Fitting a nanobody to the loops of a UBC core domain

How does a binder grip a surface that mixes opposite charges, exposed backbone and small nonpolar patches? Polar groups need new partners when they give up water, while nonpolar ones need a matching shape. That is the problem at this site on a bacterial UBC core domain-containing protein, where loops lie beside a few strands.

The target sequence is: MSLLPSADRRYLAGRGLEYREVTDGAQRGVILTGFRLPSAKYQVDAASILILLPSGYPDVAPDMFYALPWLQLVPAQRYPKAADQPVQFEGHRWQRWSRHNTSWRPGVDGLSTMLKRVEQALLEAA

The starting nanobody, 121 residues long, is: EVQLVESGGGLVQPGGSLRLSCAASGSISSFDLNAWYRQAPGKGRELVAGIQSRGAIFYADSVKGRFTISRDNAKNTLYLQMNSLRPEDTAVYYCAFIKADRFSPYYSRYWGQGTLVTVSS

Modelled complex:
Amino acid sequence: MSLLPSADRRYLAGRGLEYREVTDGAQRGVILTGFRLPSAKYQVDAASILILLPSGYPDVAPDMFYALPWLQLVPAQRYPKAADQPVQFEGHRWQRWSRHNTSWRPGVDGLSTMLKRVEQALLEAA
Amino acid sequence: EVQLVESGGGLVQPGGSLRLSCAASGSISSFDLNAWYRQAPGKGRELVAGIQSRGAIFYADSVKGRFTISRDNAKNTLYLQMNSLRPEDTAVYYCAFIKADRFSPYYSRYWGQGTLVTVSS
């Protein structure tokens, strides 16, 4: 049984993104594997990205995203602002990226919206 | 698992040059990052230079323009050409490789044993 609306599944397939749907207790989410990062910005150029799906998704926006491995800016070798706290999920301590966007349009927005926000955050982080 | 062995360290005068090598026991191109770190006495390990999986290169500001990182995938070797050496470059230099598994949240970090570089008149 899929955790994602069909629009999200079509979006992910259309982008050719590798992902898996996950649960850990009451928490539900999607993990994108091999997600490409901005060139020469982090210690790696790809990572796993976890997006937790809140109760009422897709009418309710996901709030944050999470990365593994923990991403450090290079060469500074430090975590970006608001990306230095852990969250436990699926037996691992994920790097929480605290980014808060206030606009979300029920019936319109979904993973396509959220992944654009993830990409922007990864690009702009300092 | 990979084993990394650094070589090429030694004693050199300020303004001199050294070339460090890091021989890997397996494919260097299978990693997400091939990097050089250094650790001066009493300080933490700092990232000096790196080559990402897709070939993008970065340097610490303190070495930019003086150090050149390169790799030879056929020989599974990572290099660091260090020119215009200064006393503050004195450190143990470590080769490090990072691999993130594309299908899981795990990653691995592999270190060499280090090679000492001393810059002193």

Numbering runs sequentially along each chain, with no antibody scheme. All structures and effects here come from comparing computed predictions, and none is measured. Each candidate makes one change to the parent sequence, meaning the best design so far.

At the outset, the binder's CDR2 lies against the target's loop residues from R36 to D45, and CDR1 touches Q43 and V44. CDR3 meets the target's L68, P69 and H92, while the framework reaches V74 and Q77.

Is Q to A at position 52 likely to hurt the interaction? Yes, it is predicted to hurt badly. In CDR2, Q52 hydrogen bonds to the backbone of the target's A40 and Y42 and rests against D45. Alanine has neither the reach nor the amide for that job, which probably explains why the model finds no reliable binding position.

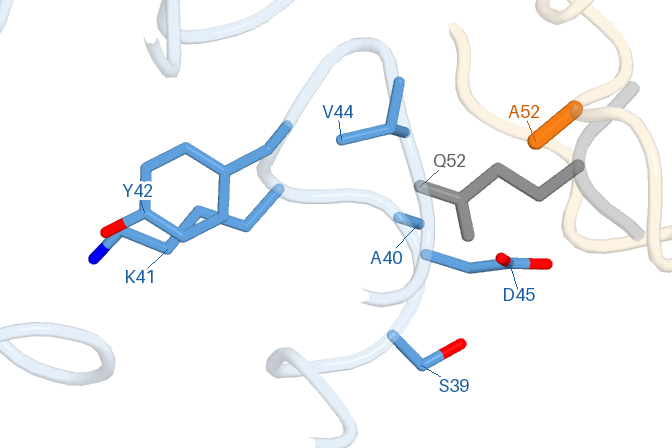
Q to A at position 52 near the target's A40, Y42 and D45, with the old side chain gray, the new one orange and target residues blue. The close-ups each come from a single predicted structure, whose polar contacts are dashed; only those that persist from model to model count as bonds in the text.

Which way does Y in place of R at position 54 shift affinity? Sharply downward, in the prediction. This CDR2 arginine lies against the target's R36 despite their like charges, and meets D45 with both a salt bridge and a hydrogen bond from its own backbone. Tyrosine leaves the placement uncertain, perhaps because a neutral, stiff ring cannot imitate a flexible cation.

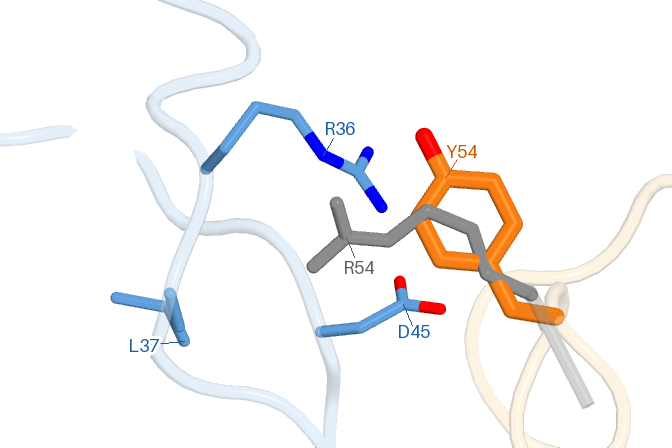
R to Y at position 54, beside the target's R36, L37 and D45.

Does F to L at position 58 give better affinity than the parent sequence has? No, predicted affinity is poorer. F58, at the end of CDR2, covers the target's V74 and P75. Leucine reaches only V74, and the binder's A56 loses touch with the target's A40. The smaller side chain seems to cover this nonpolar patch less well.

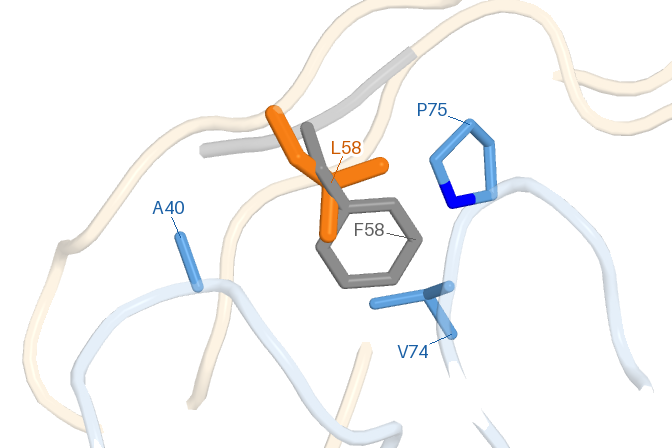
F to L at position 58, with the target's A40, V74 and P75.

Could F to M at position 58 weaken the interaction? Yes, it likely does. Methionine touches the target's A40 and V74 but also misses P75. The binder's Y37 gains a hydrogen bond to the target's Q77, while Q52 and Y107 stop pressing on the target's D45 and P69, respectively. With both replacements falling short, the broad, flat ring appears to matter.

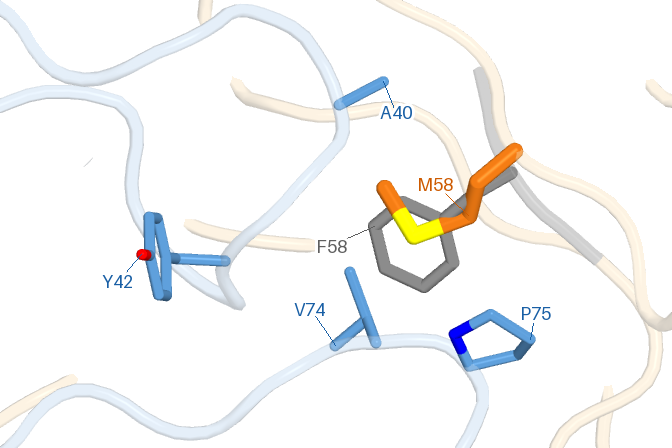
F to M at position 58, with the target's A40, V74 and P75.

Does Q to E at position 52 enhance binding? No, predicted binding falls steeply, and no convincing complex forms. Glutamate has nearly the shape of glutamine, but it cannot donate hydrogen bonds to the backbone of the target's A40 and Y42, and it would bring negative charge near D45. Size alone is apparently insufficient here.

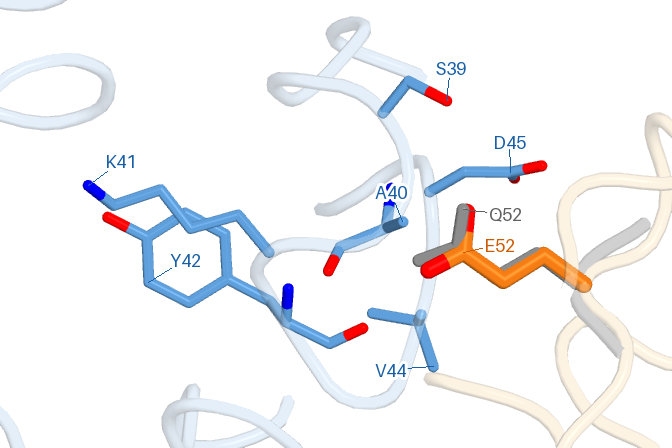
Q to E at position 52, overlaid on the parent pose near the target's A40, Y42 and D45.

Should we expect P to L at position 105 to hurt? Yes, the predicted damage is severe. P105 in CDR3 sits against the target's L68 and H92, and with leucine the binder has no dependable placement. Both residues are nonpolar, but proline also restricts the backbone, so it may be holding the loop in shape.

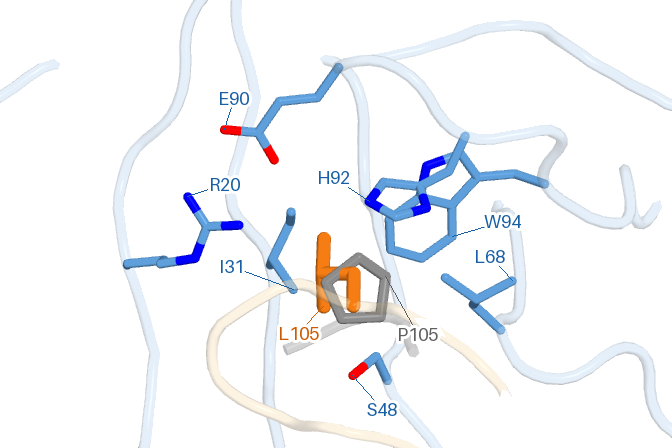
P to L at position 105, near the target's I31, L68, H92 and W94.

In which direction does Y to D at position 107 move affinity? The prediction is far downward. The CDR3 tyrosine lies on the target's P69, a common pairing of aromatic ring and proline. Aspartate offers a short, water-seeking charge in place of that surface, a plausible reason why the model cannot settle the complex.

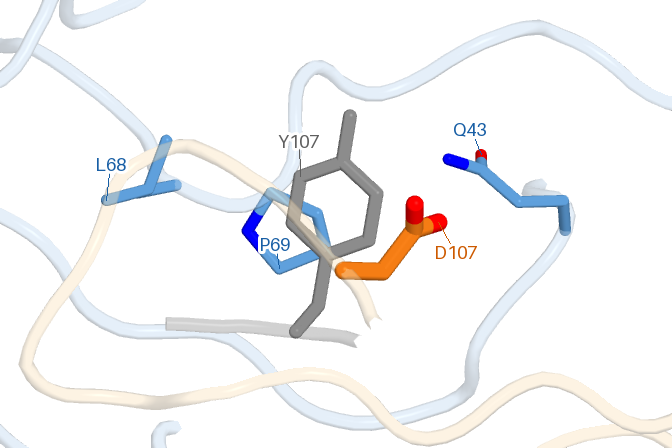
Y to D at position 107, overlaid on the parent pose near the target's Q43, L68 and P69.

Does R to L at position 54 improve on the parent sequence? No, expected affinity is much poorer, and the binding position becomes unclear. Leucine removes the like-charge encounter with the target's R36, but offers no polar group to D45. Any relief from repulsion seems to be outweighed by what arginine supplied.

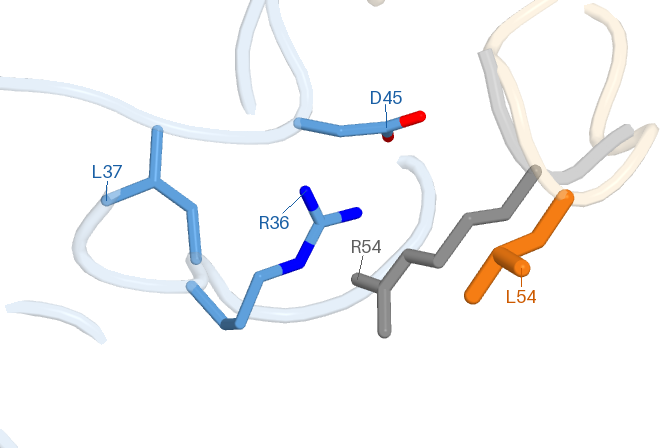
R to L at position 54, beside the target's R36, L37 and D45.

Could R to K at position 54 weaken the interaction? Yes, it is predicted to, though less drastically than tyrosine or leucine. Lysine keeps the contact with the target's R36 and the backbone hydrogen bond to D45. However, the salt bridge disappears, and neither it nor the binder's Q52 still nestles against D45. Positive charge probably helps, but arginine's longer reach and flat, branched tip seem to count too.

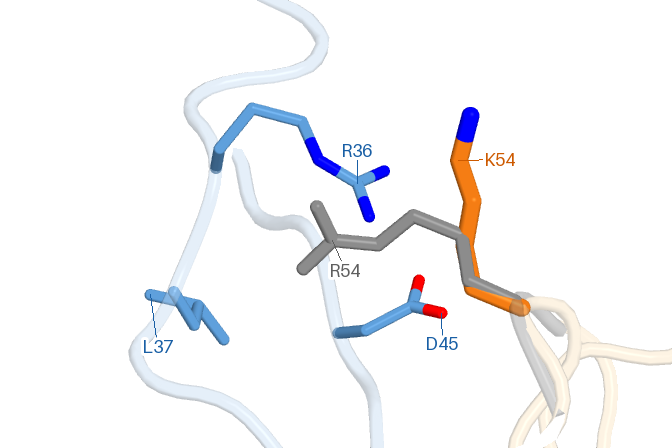
R to K at position 54, beside the target's R36, L37 and D45.

Does S to D at position 104 strengthen binding? No, modelled binding is greatly reduced, with no trustworthy arrangement of the chains. This CDR3 serine has no lasting contact with the target, so lost contacts cannot explain the result. The new charge might disturb the loop or sit poorly near the target's nonpolar residues.

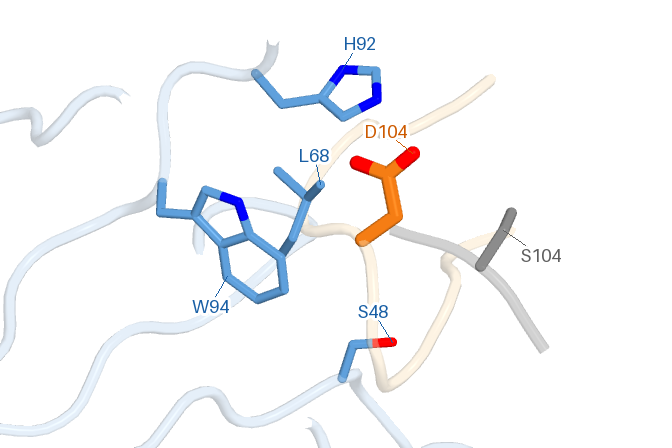
S to D at position 104, overlaid on the parent pose near the target's S48, L68, H92 and W94.

Is I to T at position 57 likely to harm the interaction? No, it should help, according to the model. Both side chains at this CDR2 position only graze the target's A40. In the framework, Y37 gains a hydrogen bond to the target's Q77 while L47 loses its backbone bond to the same residue. That exchange does not clearly explain the gain. The candidate with T57 becomes the parent sequence.

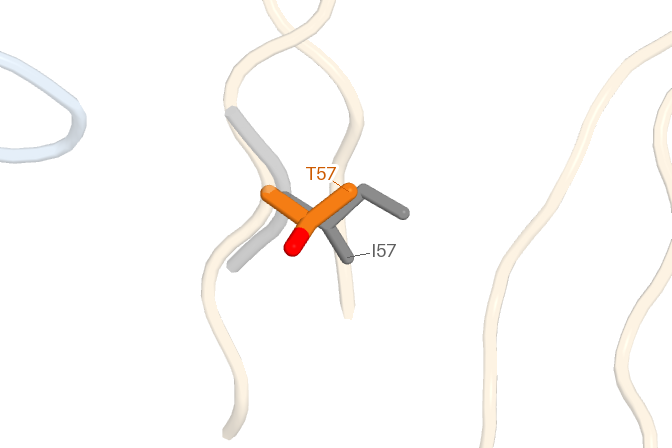
I to T at position 57, with no target residue near enough to draw.

Where does R to S at position 54 send affinity? Steeply down, by prediction. Serine keeps the backbone hydrogen bond to the target's D45 and makes another with its hydroxyl. It gives up the salt bridge, arginine's bond to the D45 backbone in this parent, and the close fit against R36 and D45. A short polar group apparently cannot replace so long a side chain.

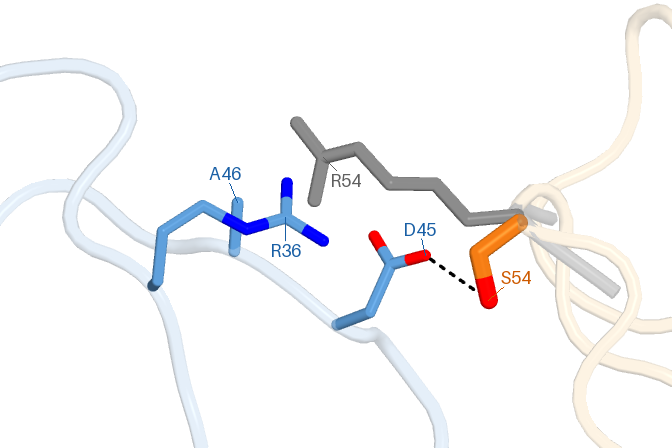
R to S at position 54, with the target's R36, D45 and A46.

With T57 in place, does Q to A at position 52 beat the parent sequence? No, predicted affinity is again far poorer. Glutamine still bonds to the backbone of the target's A40 and Y42, and without it the complex is once more unresolved. The need for that amide seems to hold in both backgrounds.

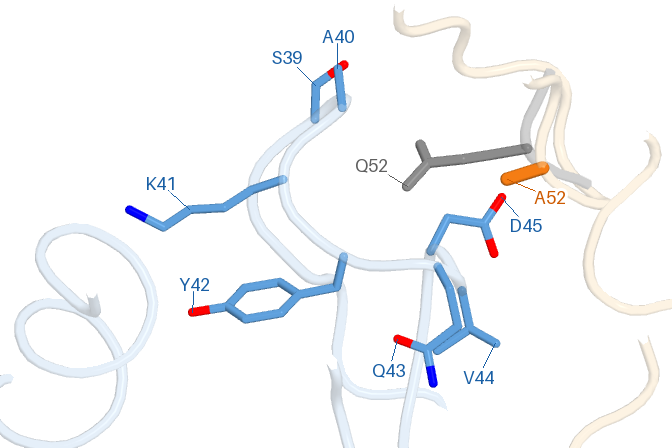
Q to A at position 52 in the T57 background, near the target's A40, Y42 and D45.

Might R to N at position 54 weaken the interaction? Yes, and the predicted loss is large. Asparagine can hydrogen bond, but it is neutral and probably too short to engage the target's R36 and D45 as arginine does. The model offers no firm placement for this candidate.

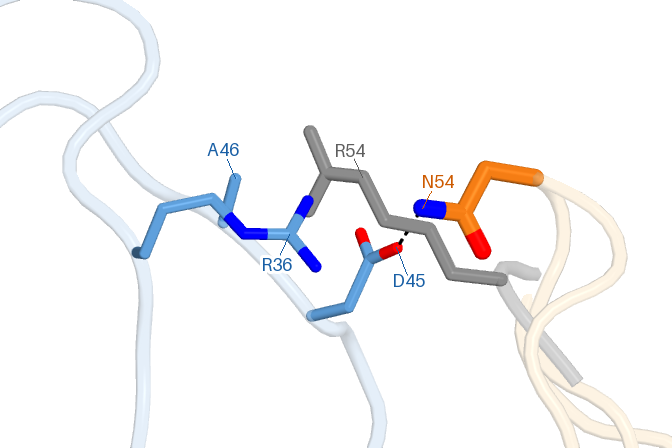
R to N at position 54, with the target's R36, D45 and A46.

Does P to I at position 105 enhance binding? No, it reduces predicted binding sharply. In the current parent, the proline lies on the target's W70. Isoleucine instead meets I31, S48, L68, H92 and W94, and the binder shifts. Its Y106 now touches the target's H92 and its L47 regains the backbone bond to Q77, but its Y37 leaves Q77 and its L47 leaves P75. Wider local contact does not guarantee a better complex. As with leucine, losing proline's hold on the loop may be the cost.

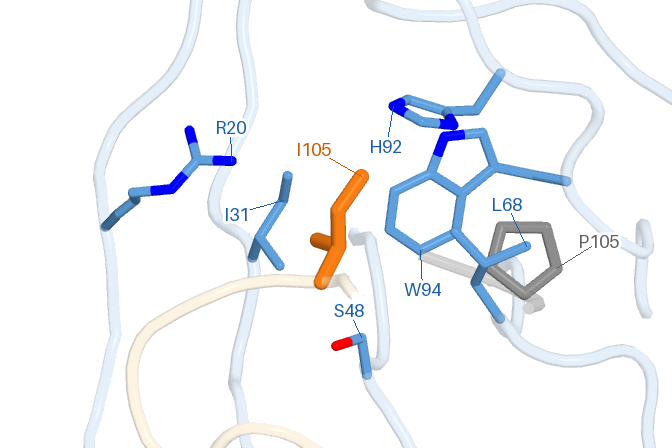
P to I at position 105, with the parent overlaid on the candidate's pose near the target's I31, L68, H92 and W94.

Is R to Q at position 109 likely to hurt? Yes, the model expects weaker binding. This CDR3 arginine only brushes the target's Q77, and glutamine makes no persistent contact. The binder's P105 picks up the target's H92, but Y37 loses its hold on Q77 and L47 comes away from P75. The effect may therefore be indirect, through the way the framework sits.

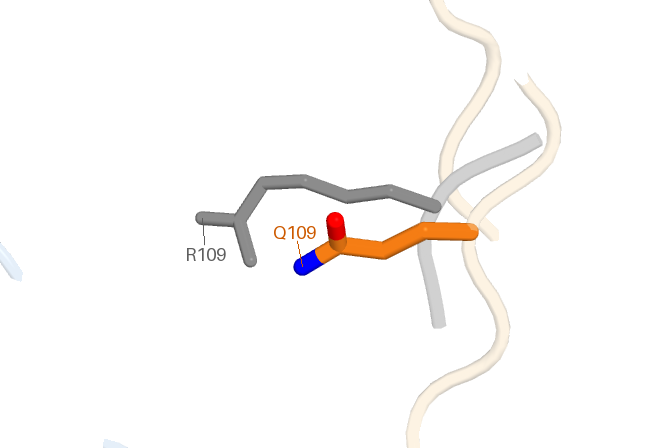
R to Q at position 109, with the parent overlaid on the candidate's pose and no target residue near enough to draw.

Which way does R to F at position 102 shift affinity? Neither way; predicted affinity is about the same. The CDR3 arginine scarcely reaches the target's L68, whereas phenylalanine settles against A47 and P69. The added nonpolar contact brings no clear benefit, for reasons the contacts do not reveal, and the parent sequence keeps R102.

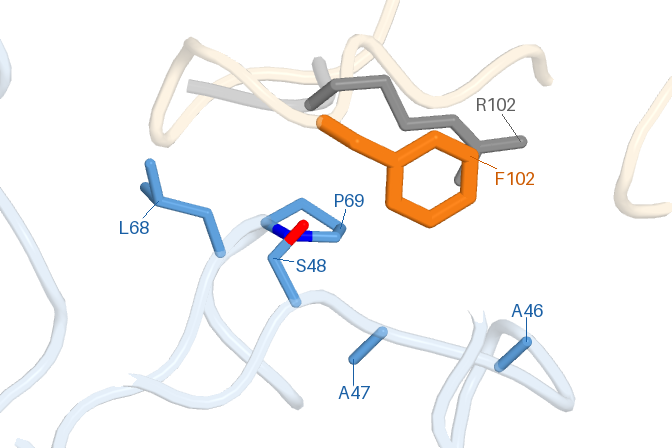
R to F at position 102, with the parent overlaid on the candidate's pose near the target's A47, L68 and P69.

Does D to S at position 32 give better affinity than the parent sequence has? Yes, predicted affinity improves. Both residues at this CDR1 position touch the target's V44, but serine removes a negative charge that lay near the target's D45 in the starting model. The binder shifts, so that Q52 bonds to the backbone of V44, the S53 side chain bonds to D45, and L47 recovers its backbone bond to Q77. Meanwhile the binder's Y37 leaves Q77 and its L47 leaves P75. Relieving repulsion may let CDR2 seat more fully. S32 is carried forward.

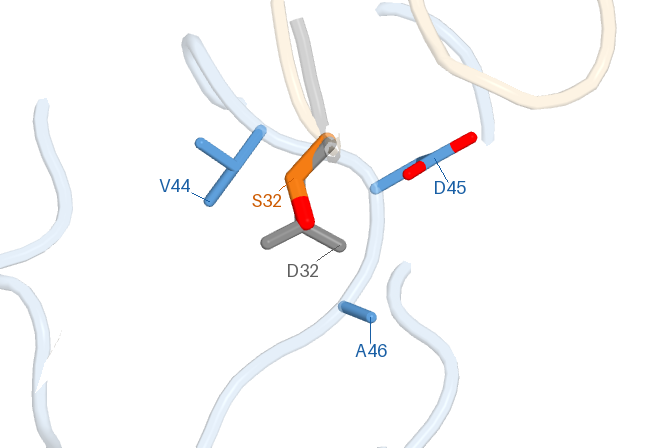
D to S at position 32, with the parent overlaid on the candidate's pose near the target's V44, D45 and A46.

The best design thus combines I to T at position 57 with D to S at position 32. It is predicted to bind far better than the start, and its interface is modelled with confidence.

Its sequence is: EVQLVESGGGLVQPGGSLRLSCAASGSISSFSLNAWYRQAPGKGRELVAGIQSRGATFYADSVKGRFTISRDNAKNTLYLQMNSLRPEDTAVYYCAFIKADRFSPYYSRYWGQGTLVTVSS

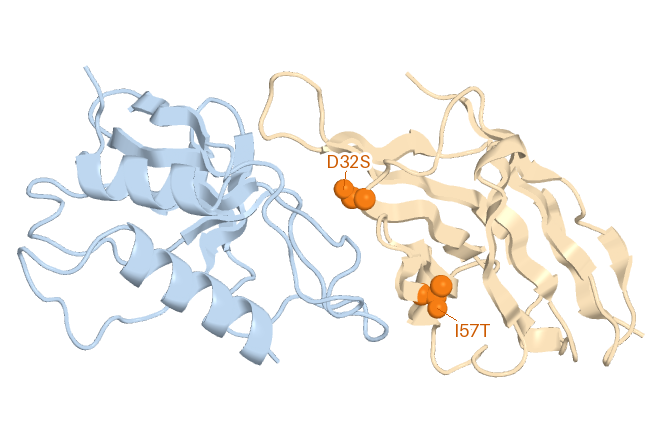
The whole final complex, with the target pale blue, the binder pale orange and the side chains that differ from the start as orange spheres.

So what does this target want from a binder? The predictions favor a precise polar fit in CDR2. Position 52 calls for glutamine's neutral amide, which in the final model bonds to the backbone of the target's A40, Y42 and V44, while S53 bonds to D45. Position 54 calls for arginine, ahead of every replacement tried. In the final model it lies against the target's R36 and D45 and bonds to the backbone of L37 and D45, without the earlier salt bridge, so its value probably goes beyond charge.

Around that center, the predictions favor rings. The binder's F58 ends up on the target's Q43 and V74, P105 on I31 and W94, and Y107 on A47, L68 and P69, with hydrogen bonds to the backbone of A46 and A47. At the edges they favor small, neutral serine at position 32, threonine at 57 and arginine over glutamine at 109, while position 102 accepts arginine or phenylalanine.

They argue against acidic side chains at binder positions 32, 52, 104 and 107, against shortening 52 or 54, and against trading the rings at 58 and 105 for open nonpolar chains, even when the replacement touches more of the target.